# A minibinder against a bacterial protein-glutamate O-methyltransferase

The binder covered a surface of this bacterial protein-glutamate O-methyltransferase where a helix lay beside strands rich in aromatic side chains, with charged residues around the edges. All structures and outcomes here came from computer modelling, without experimental testing.

Target, possibly a single domain: MDVKPAGSEPVNPWFSKRAETLEDLKVRMLIQKLKIREKQVISHEMAHKTVGGKYAGSVHYEYTRGPDGRFYITGGEVSIDLSEEDSPEKTIRKMQIVRAAALAPADPSPQDLQVAQAATIKEIKARQELALLKEKEQSQPKGKLLNTKA

Starting 68-residue binder: DEDEGFLAFFRASRILQEYKRNGGRLPREKRREVRRLHREMKEKVDPERFEMFYEVNAEEYDEILEEE

Structure prediction before any mutation:
């Protein structure tokens, strides 16, 4: 295979179509579907990276051999960092980015949707933690001064 | 041969993710490996496909390759 597949450069456009067998056409169509799928997977990953920045991490790619003997990427799963931060404020800001990154592709995968849901849950928990910390700072048990007890 | 270029994409991507996670720090040996894998991809994968593979990690490549 000394040159690219002839997907965009037909040698004899009018007569090539008539010269191909049905099996040759099926093989060419499958190769084109694999090329399109590979581009879609790469574009999907780029969307995650663009929005997620440092929180979009490892991608586990799947690939297969096409009928031309070449490898093609057929799928991928992105690793997005769902770990909580040192403070509820930092966790809230991170989870907003993580959720947006998970939903960035036009066609989010089921795993992407699960990541977005987990980020939402963690954001809610961090907001509850923040509210409790602020409440404790303003409202103190007996034996401590109350900040709001004018 | 082309298989090697294709697989180099995955190996480089893994190292570049480590680079990004570590705040742009990699041991010298891993930086050399990334340059080797980039060369392998560029030489063995067709140009249109190489462009797509490079673009996924372009920010990281631009940083590492320009240091040489």
């Amino acid at each position: 295979m000394d040159v690219k597949p002839a997907g965009s450069e037909p040698v004899n456009p009018w007569f090539s179509k008539r010269a191909e067998t049905l099996e040759d056409l099926k093989v060419r169509m499958l190769i084109q579907k694999l090329k399109i799928r590979e581009k879609q997977v790469i574009s999907h990953e780029m969307a995650h990276k663009t929005v997620g920045g440092k929180y979009a991490g490892s991608v586990h790619y799947e690939y297969t051999r096409g009928p031309d003997g070449r490898f093609y990427i057929t799928g991928g799963e992105v690793s997005i960092d769902l770990s909580e931060e040192d403070s509820p404020e930092k966790t809230i800001r991170k989870m907003q980015i993580v959720r947006a990154a998970a939903l960035a592709p036009a066609d989010p995968s089921p795993q992407d949707l699960q990541v977005a849901q987990a980020a939402t849950i963690k954001e809610i928990k961090a907001r509850q933690e923040l509210a409790l910390l602020k409440e404790k700072e303003q409202s103190q048990p007996k034996g401590k001064l109350l900040n709001t007890k004018a | 041969d082309e298989d090697e270029g294709f697989l180099a994409f995955f190996r480089a991507s893994r190292i570049l993710q480590e680079y990004k996670r570590n705040g742009g720090r990699l041991p010298r040996e891993k930086r050399r490996e990334v340059r080797r894998l980039h060369r392998e991809m560029k030489e063995k994968v067709d140009p249109e496909r190489f462009e797509m593979f490079y673009e996924v990690n372009a920010e990281e490549y631009d940083e590492i390759l320009e240091e040489e």

The binder's first helix lay along the target's Y61, Y63, F71 and I73, while its third helix covered the target's I42 and M46. Each variant was built from, and compared with, the best design so far, called the parent. All swaps refer to the binder.

## F6E, Q17F and D46W

F6E, Q17F and D46W were predicted to diminish binding sharply, leaving no reliable pose. The binder's F6 had nestled among the target's Y63, F71, Y72 and I73, where a charged glutamate would probably fit poorly. Phenylalanine also could not replace Q17's hydrogen bond to target S58. Loop residue D46 had only grazed target R70.

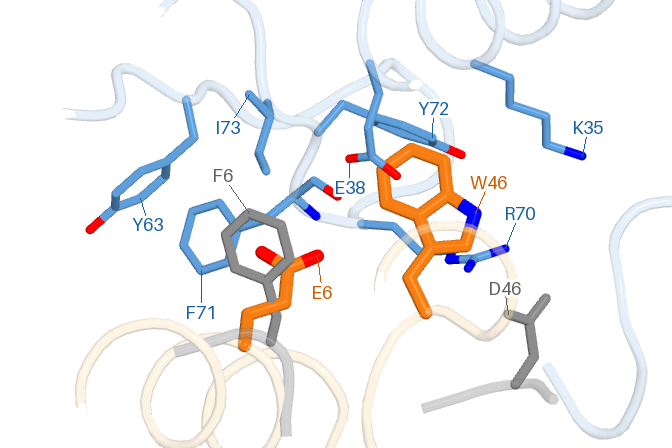
F6E and D46W, overlaid on the parent's pose near target Y63, R70, F71 and I73, with old side chains gray, new ones orange and target residues blue. Here and below, any dashes link polar atoms that lie close in one sampled model; the description keeps to bonds found in a majority of the models.

## F6L, F9H and V56T

Combining F6L, F9H and V56T was predicted to diminish binding greatly. No convincing complex formed. The binder lost the ring at position 6 and gained polarity at 9 and 56, which had both touched target I42, so weaker hydrophobic packing was a plausible cause.

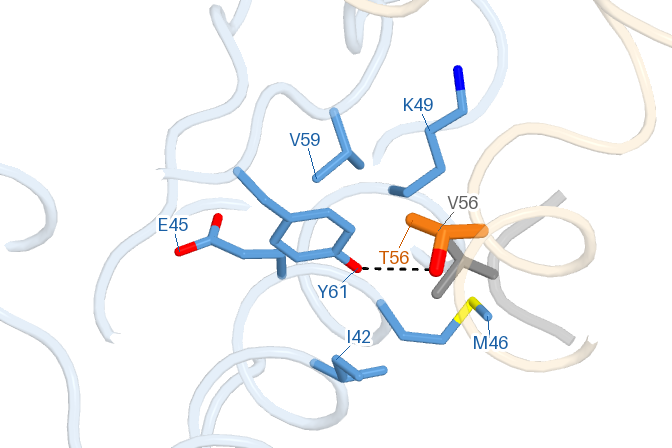
V56T near target I42, M46 and K49.

## I15L, H38F and E51Q

With I15L, H38F and E51Q, the model predicted diminished binding. None of these positions touched the target consistently, before or after. Binder M52 lost contact with target E38 while binder K20 gained contacts with target K54 and A56, shifts that did not clearly explain the result.

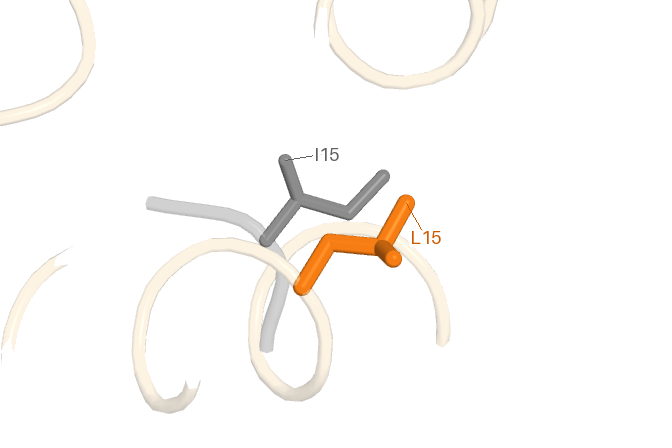
I15L, with no target residue close enough to draw.

## D3N, D46E and E55Q

D3N, D46E and E55Q were predicted to boost binding, and this variant became the parent. In helix 1, N3 traded aspartate's salt bridge with target R65 for hydrogen bonds to the backbone of target G69 and F71. Unlike a carboxylate, an amide can donate such bonds, which may have helped. Q55 still rested on target M46, and E46 made no lasting contact. No swap was tested alone.

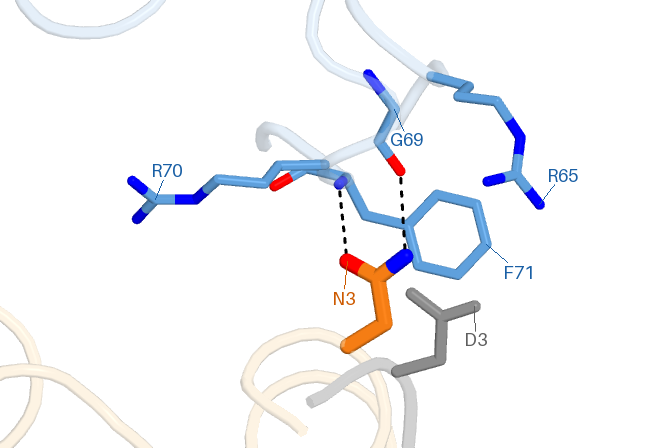
D3N near target R65, G69, R70 and F71.

## N3D and Q55K

The pair N3D and Q55K was predicted to diminish binding severely, with no dependable pose. N3D removed the amide that bonded to the target backbone, while Q55K put a charge beside target M46. The starting design had docked with D3, so aspartate alone was not a sufficient explanation.

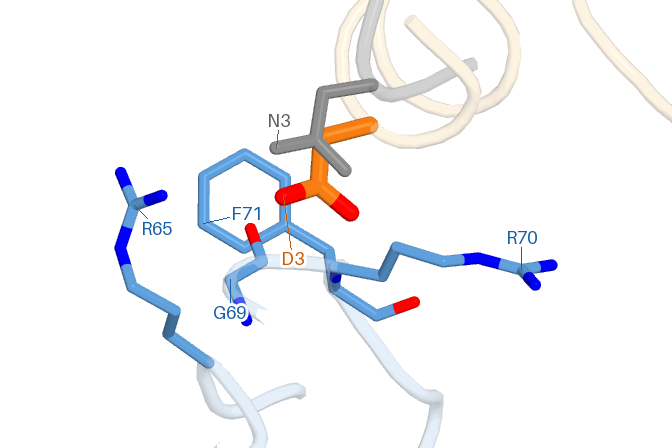
N3D on the parent's pose, near target R65, G69 and F71.

## N3E, F6Y and F10H

N3E, F6Y and F10H brought a steep predicted drop in binding, and the model could not place the binder confidently. Besides losing the N3 amide, the variant made both rings facing target Y63 and I73 more polar, which probably suited that hydrophobic patch less well.

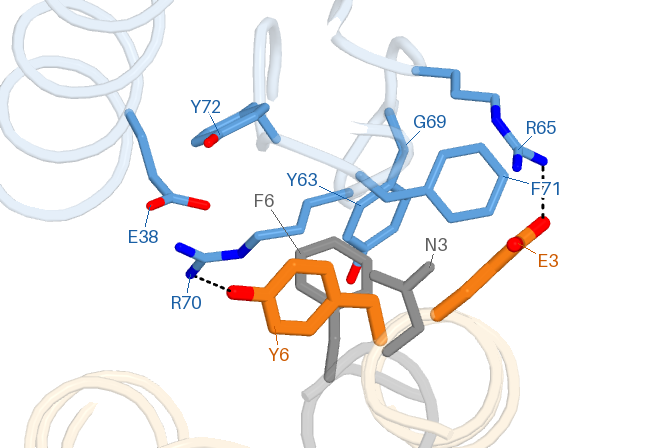
F6Y and N3E near target Y63, R65 and F71.

## F6M, E40I and F53L

Predicted binding was essentially unchanged by F6M, E40I and F53L, so the parent stayed. M6 retained target F71 and I73 but lost Y63 and Y72. L53 kept only target I42, which binder V56 now touched too, and position 40 remained off the interface. Flexible, nonpolar methionine apparently could stand in for the ring in this combination.

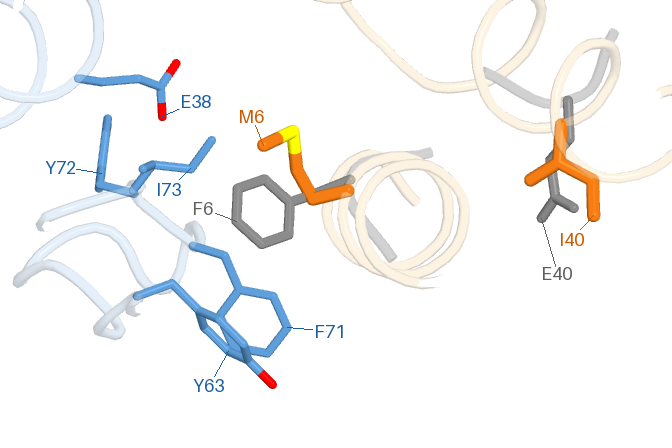
F6M and E40I, with target Y63, F71, Y72 and I73.

## E2Q, F6I and E48K

Together, E2Q, F6I and E48K were predicted to diminish binding heavily, yielding no trustworthy pose. The binder's E2 and E48 had formed salt bridges with target R70 and K39, respectively. One charge was now neutralized and the other reversed, while branched isoleucine may have filled the F6 site poorly.

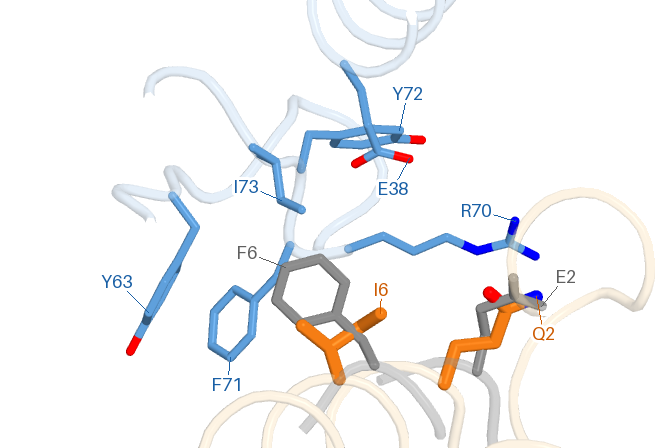
F6I and E2Q near target Y63, R70, F71 and I73.

## N3G and N57D

For N3G and N57D, the prediction was greatly diminished binding, without a settled pose. Glycine removed the side chain that engaged target G69 and F71 and may have loosened helix 1. Binder N57 had hydrogen-bonded to target K49; aspartate could in principle pair with that lysine, so its role was unclear.

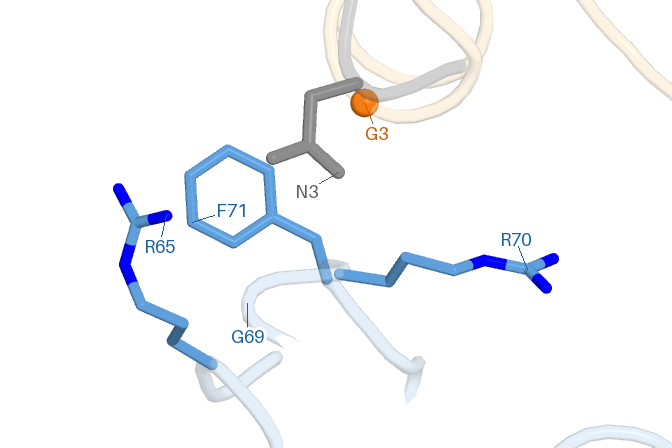
N3G on the parent's pose, near target G69, R70 and F71.

## F6Y and R14K

F6Y with R14K was predicted to diminish binding. Y6 gained hydrogen bonds to target E38 and the I73 backbone but lost contact with Y63, and binder K20 lost its bonds to the target backbone. Position 14 stayed off the interface, making the added hydroxyl the likelier cause: new hydrogen bonds need not repay the cost of burying a polar group.

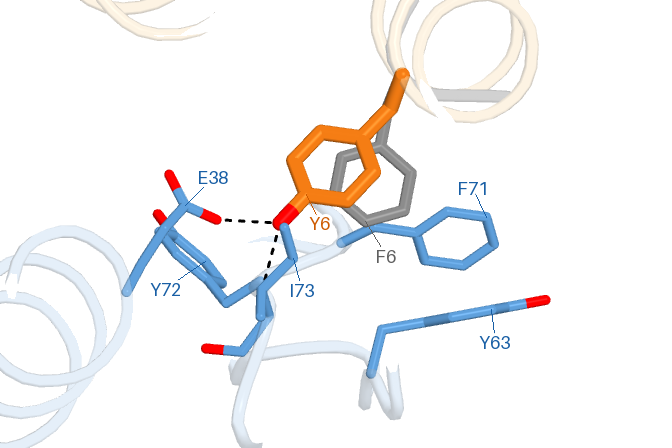
F6Y near target E38, Y63, F71 and I73.

## E2R, R21Q and E48Q

A large predicted loss of binding followed E2R, R21Q and E48Q, and no credible pose emerged. The binder's salt-bridge partners for target R70 and K39 were both gone, and the new R2 may have repelled R70. Binder R21 had only brushed target S58, so it seemed less important.

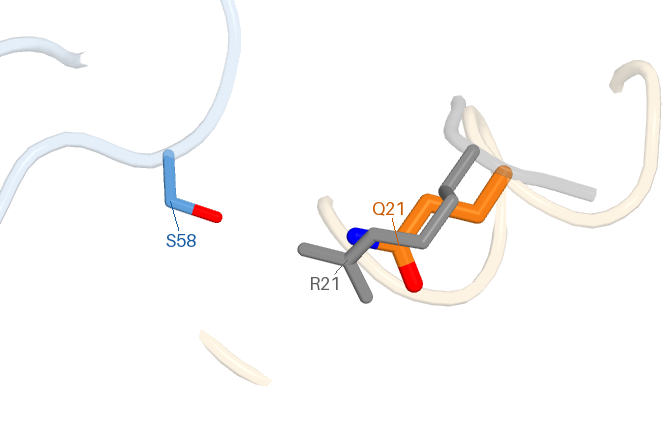
R21Q on the parent's pose, near target S58.

## F6L, L7D and Q55Y

F6L, L7D and Q55Y were predicted to diminish binding substantially. Of the aromatic patch, L6 reached only target F71. D7 hydrogen-bonded to target Y63 but gave up leucine's contact with F71, while Y55 stayed against target M46. Thinner hydrophobic coverage of the strands was a likely cause.

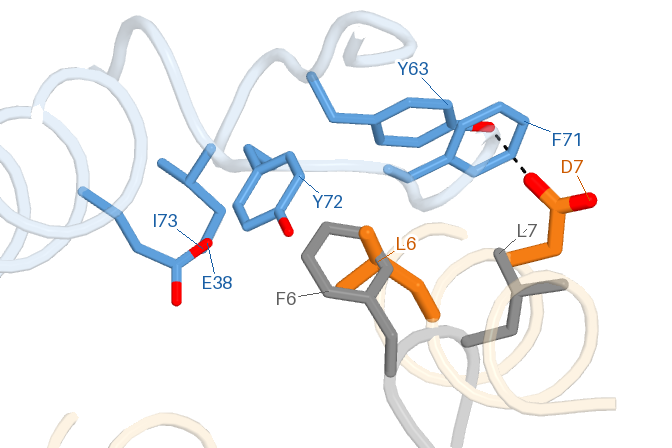
F6L and L7D near target Y63, F71 and I73.

## L7F, F10M and S13N

The model predicted that L7F, F10M and S13N would boost binding, and all were carried forward. F7 spanned target Y63 and F71, where leucine had reached only F71. M10 kept target Y61 and I73 but released Y63. Unlike the shorter serine, N13 touched target Y61 and hydrogen-bonded to the V59 backbone. Broader packing and the new bond may both have contributed.

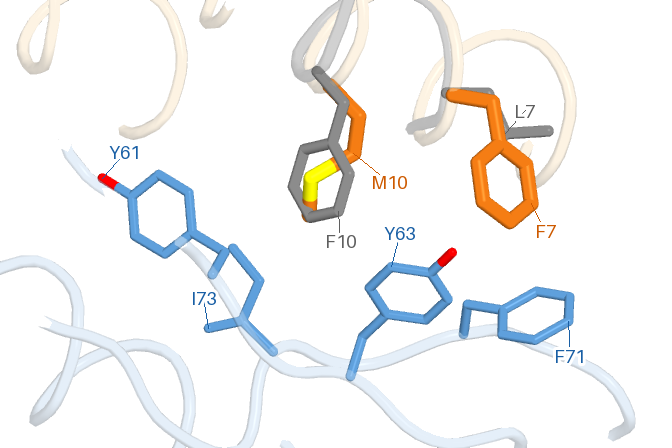
F10M and L7F near target Y61, Y63, F71 and I73.

## R49W and V56M

R49W and V56M, both in helix 3, were predicted to diminish binding drastically, leaving the pose uncertain. Binder R49 had formed a salt bridge with target E38 and a hydrogen bond to the F71 backbone, a dual role tryptophan could not fill. V56 had bonded to target K49 through its backbone, and the longer methionine may have crowded that area.

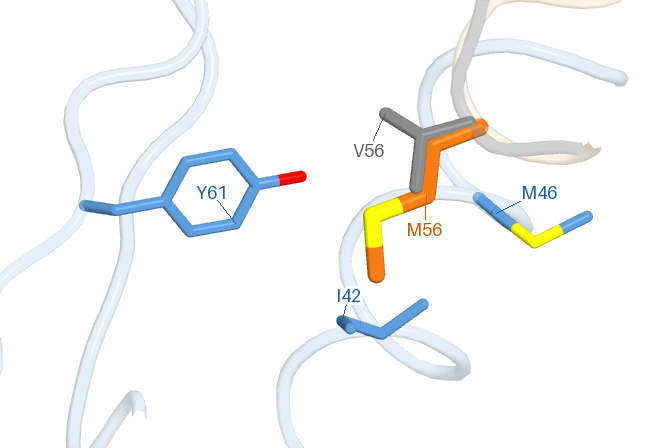
V56M on the parent's pose, near target I42, M46 and Y61.

## F53L and N57S

Swapping in F53L and N57S was predicted to boost binding, giving a new parent. L53 kept target I42 but lost E38, and S57 gave up the hydrogen bond to target K49. Binder V56 gained contact with I42, as in the earlier F53L variant. Smaller side chains may have let helix 3 settle better, though the contacts alone did not explain the gain.

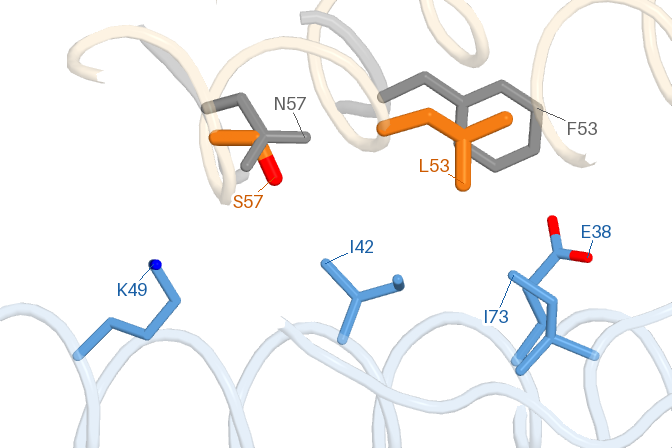
F53L and N57S near target E38, I42, K49 and I73.

## N3D, F7W and M52Q

N3D, F7W and M52Q were predicted to diminish binding markedly. D3 regained the salt bridge with target R65 but lost the bond to the G69 backbone. W7 touched the same target residues as phenylalanine, while Q52 lost target E38 and placed a polar group against I42. Any of these could have contributed.

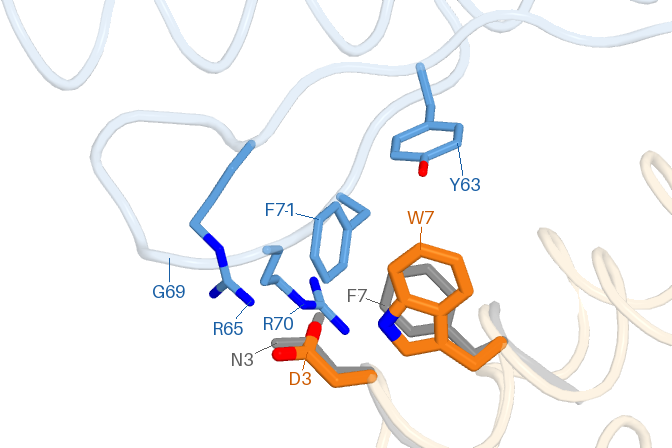
N3D and F7W near target Y63, R65, G69 and F71.

## N3D and Q55Y

Pairing N3D with Q55Y was predicted to diminish binding strongly, and no reliable pose remained. The amide that bonded to target G69 was removed, and a bulky ring replaced glutamine beside target M46. Both swaps had appeared in other poorly scoring variants, but neither was isolated.

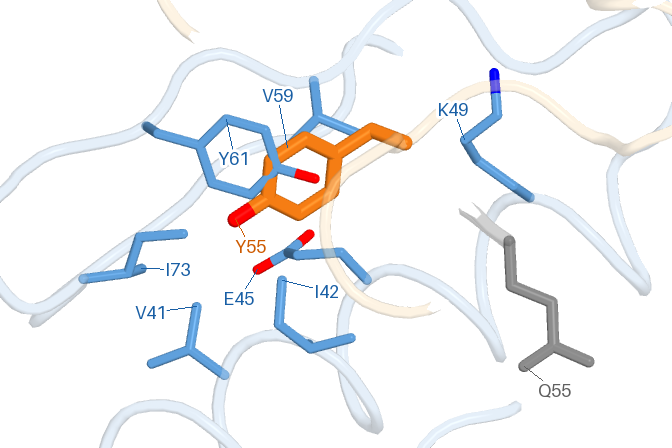
Q55Y on the parent's pose, near target I42, E45 and K49.

## What the predictions favored

The best design came from the F53L and N57S variant and also carried D3N, L7F, F10M, S13N, D46E and E55Q. Its interface was modelled confidently, and its predicted binding was far stronger than the starting design's.

Final binder: DENEGFFAFMRANRILQEYKRNGGRLPREKRREVRRLHREMKEKVEPERFEMLYQVSAEEYDEILEEE

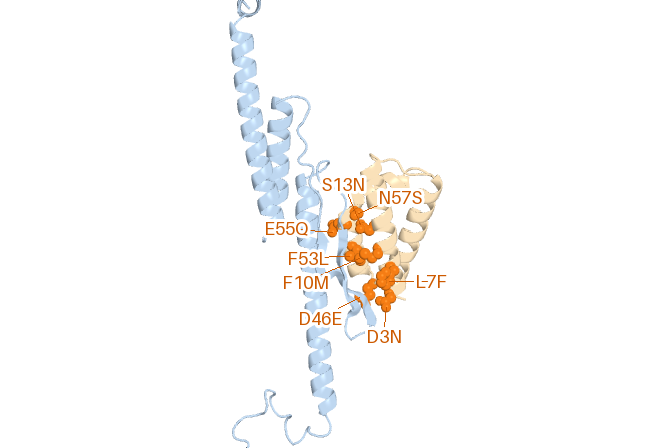
The final complex, with the target pale blue, the binder pale orange and side chains changed from the start as orange spheres.

The predictions favored nonpolar coverage of the target's Y61, Y63, F71 and I73 by binder F6, F7, F9 and M10. At position 6, methionine was tolerated in one combination, but every variant with tyrosine, leucine, isoleucine or glutamate fared worse. On helix 3, binder M52, L53 and V56 covered target I42, with neutral Q55 against target M46.

Around this core, the favored design used amides to reach the target backbone, with binder N3 bonding to G69, and N13 and Q17 to V59. It also matched the target's charges: binder E2 and E46 paired with R70, binder R49 with E38, and binder E60 with K49.

Since swaps always came in groups, these preferences remained inferences. The predictions argued against replacing N3, removing the binder's charges at 2, 48 or 49, putting lysine or tyrosine at 55, and adding charged or polar groups to the hydrophobic core, even when they offered a new hydrogen bond.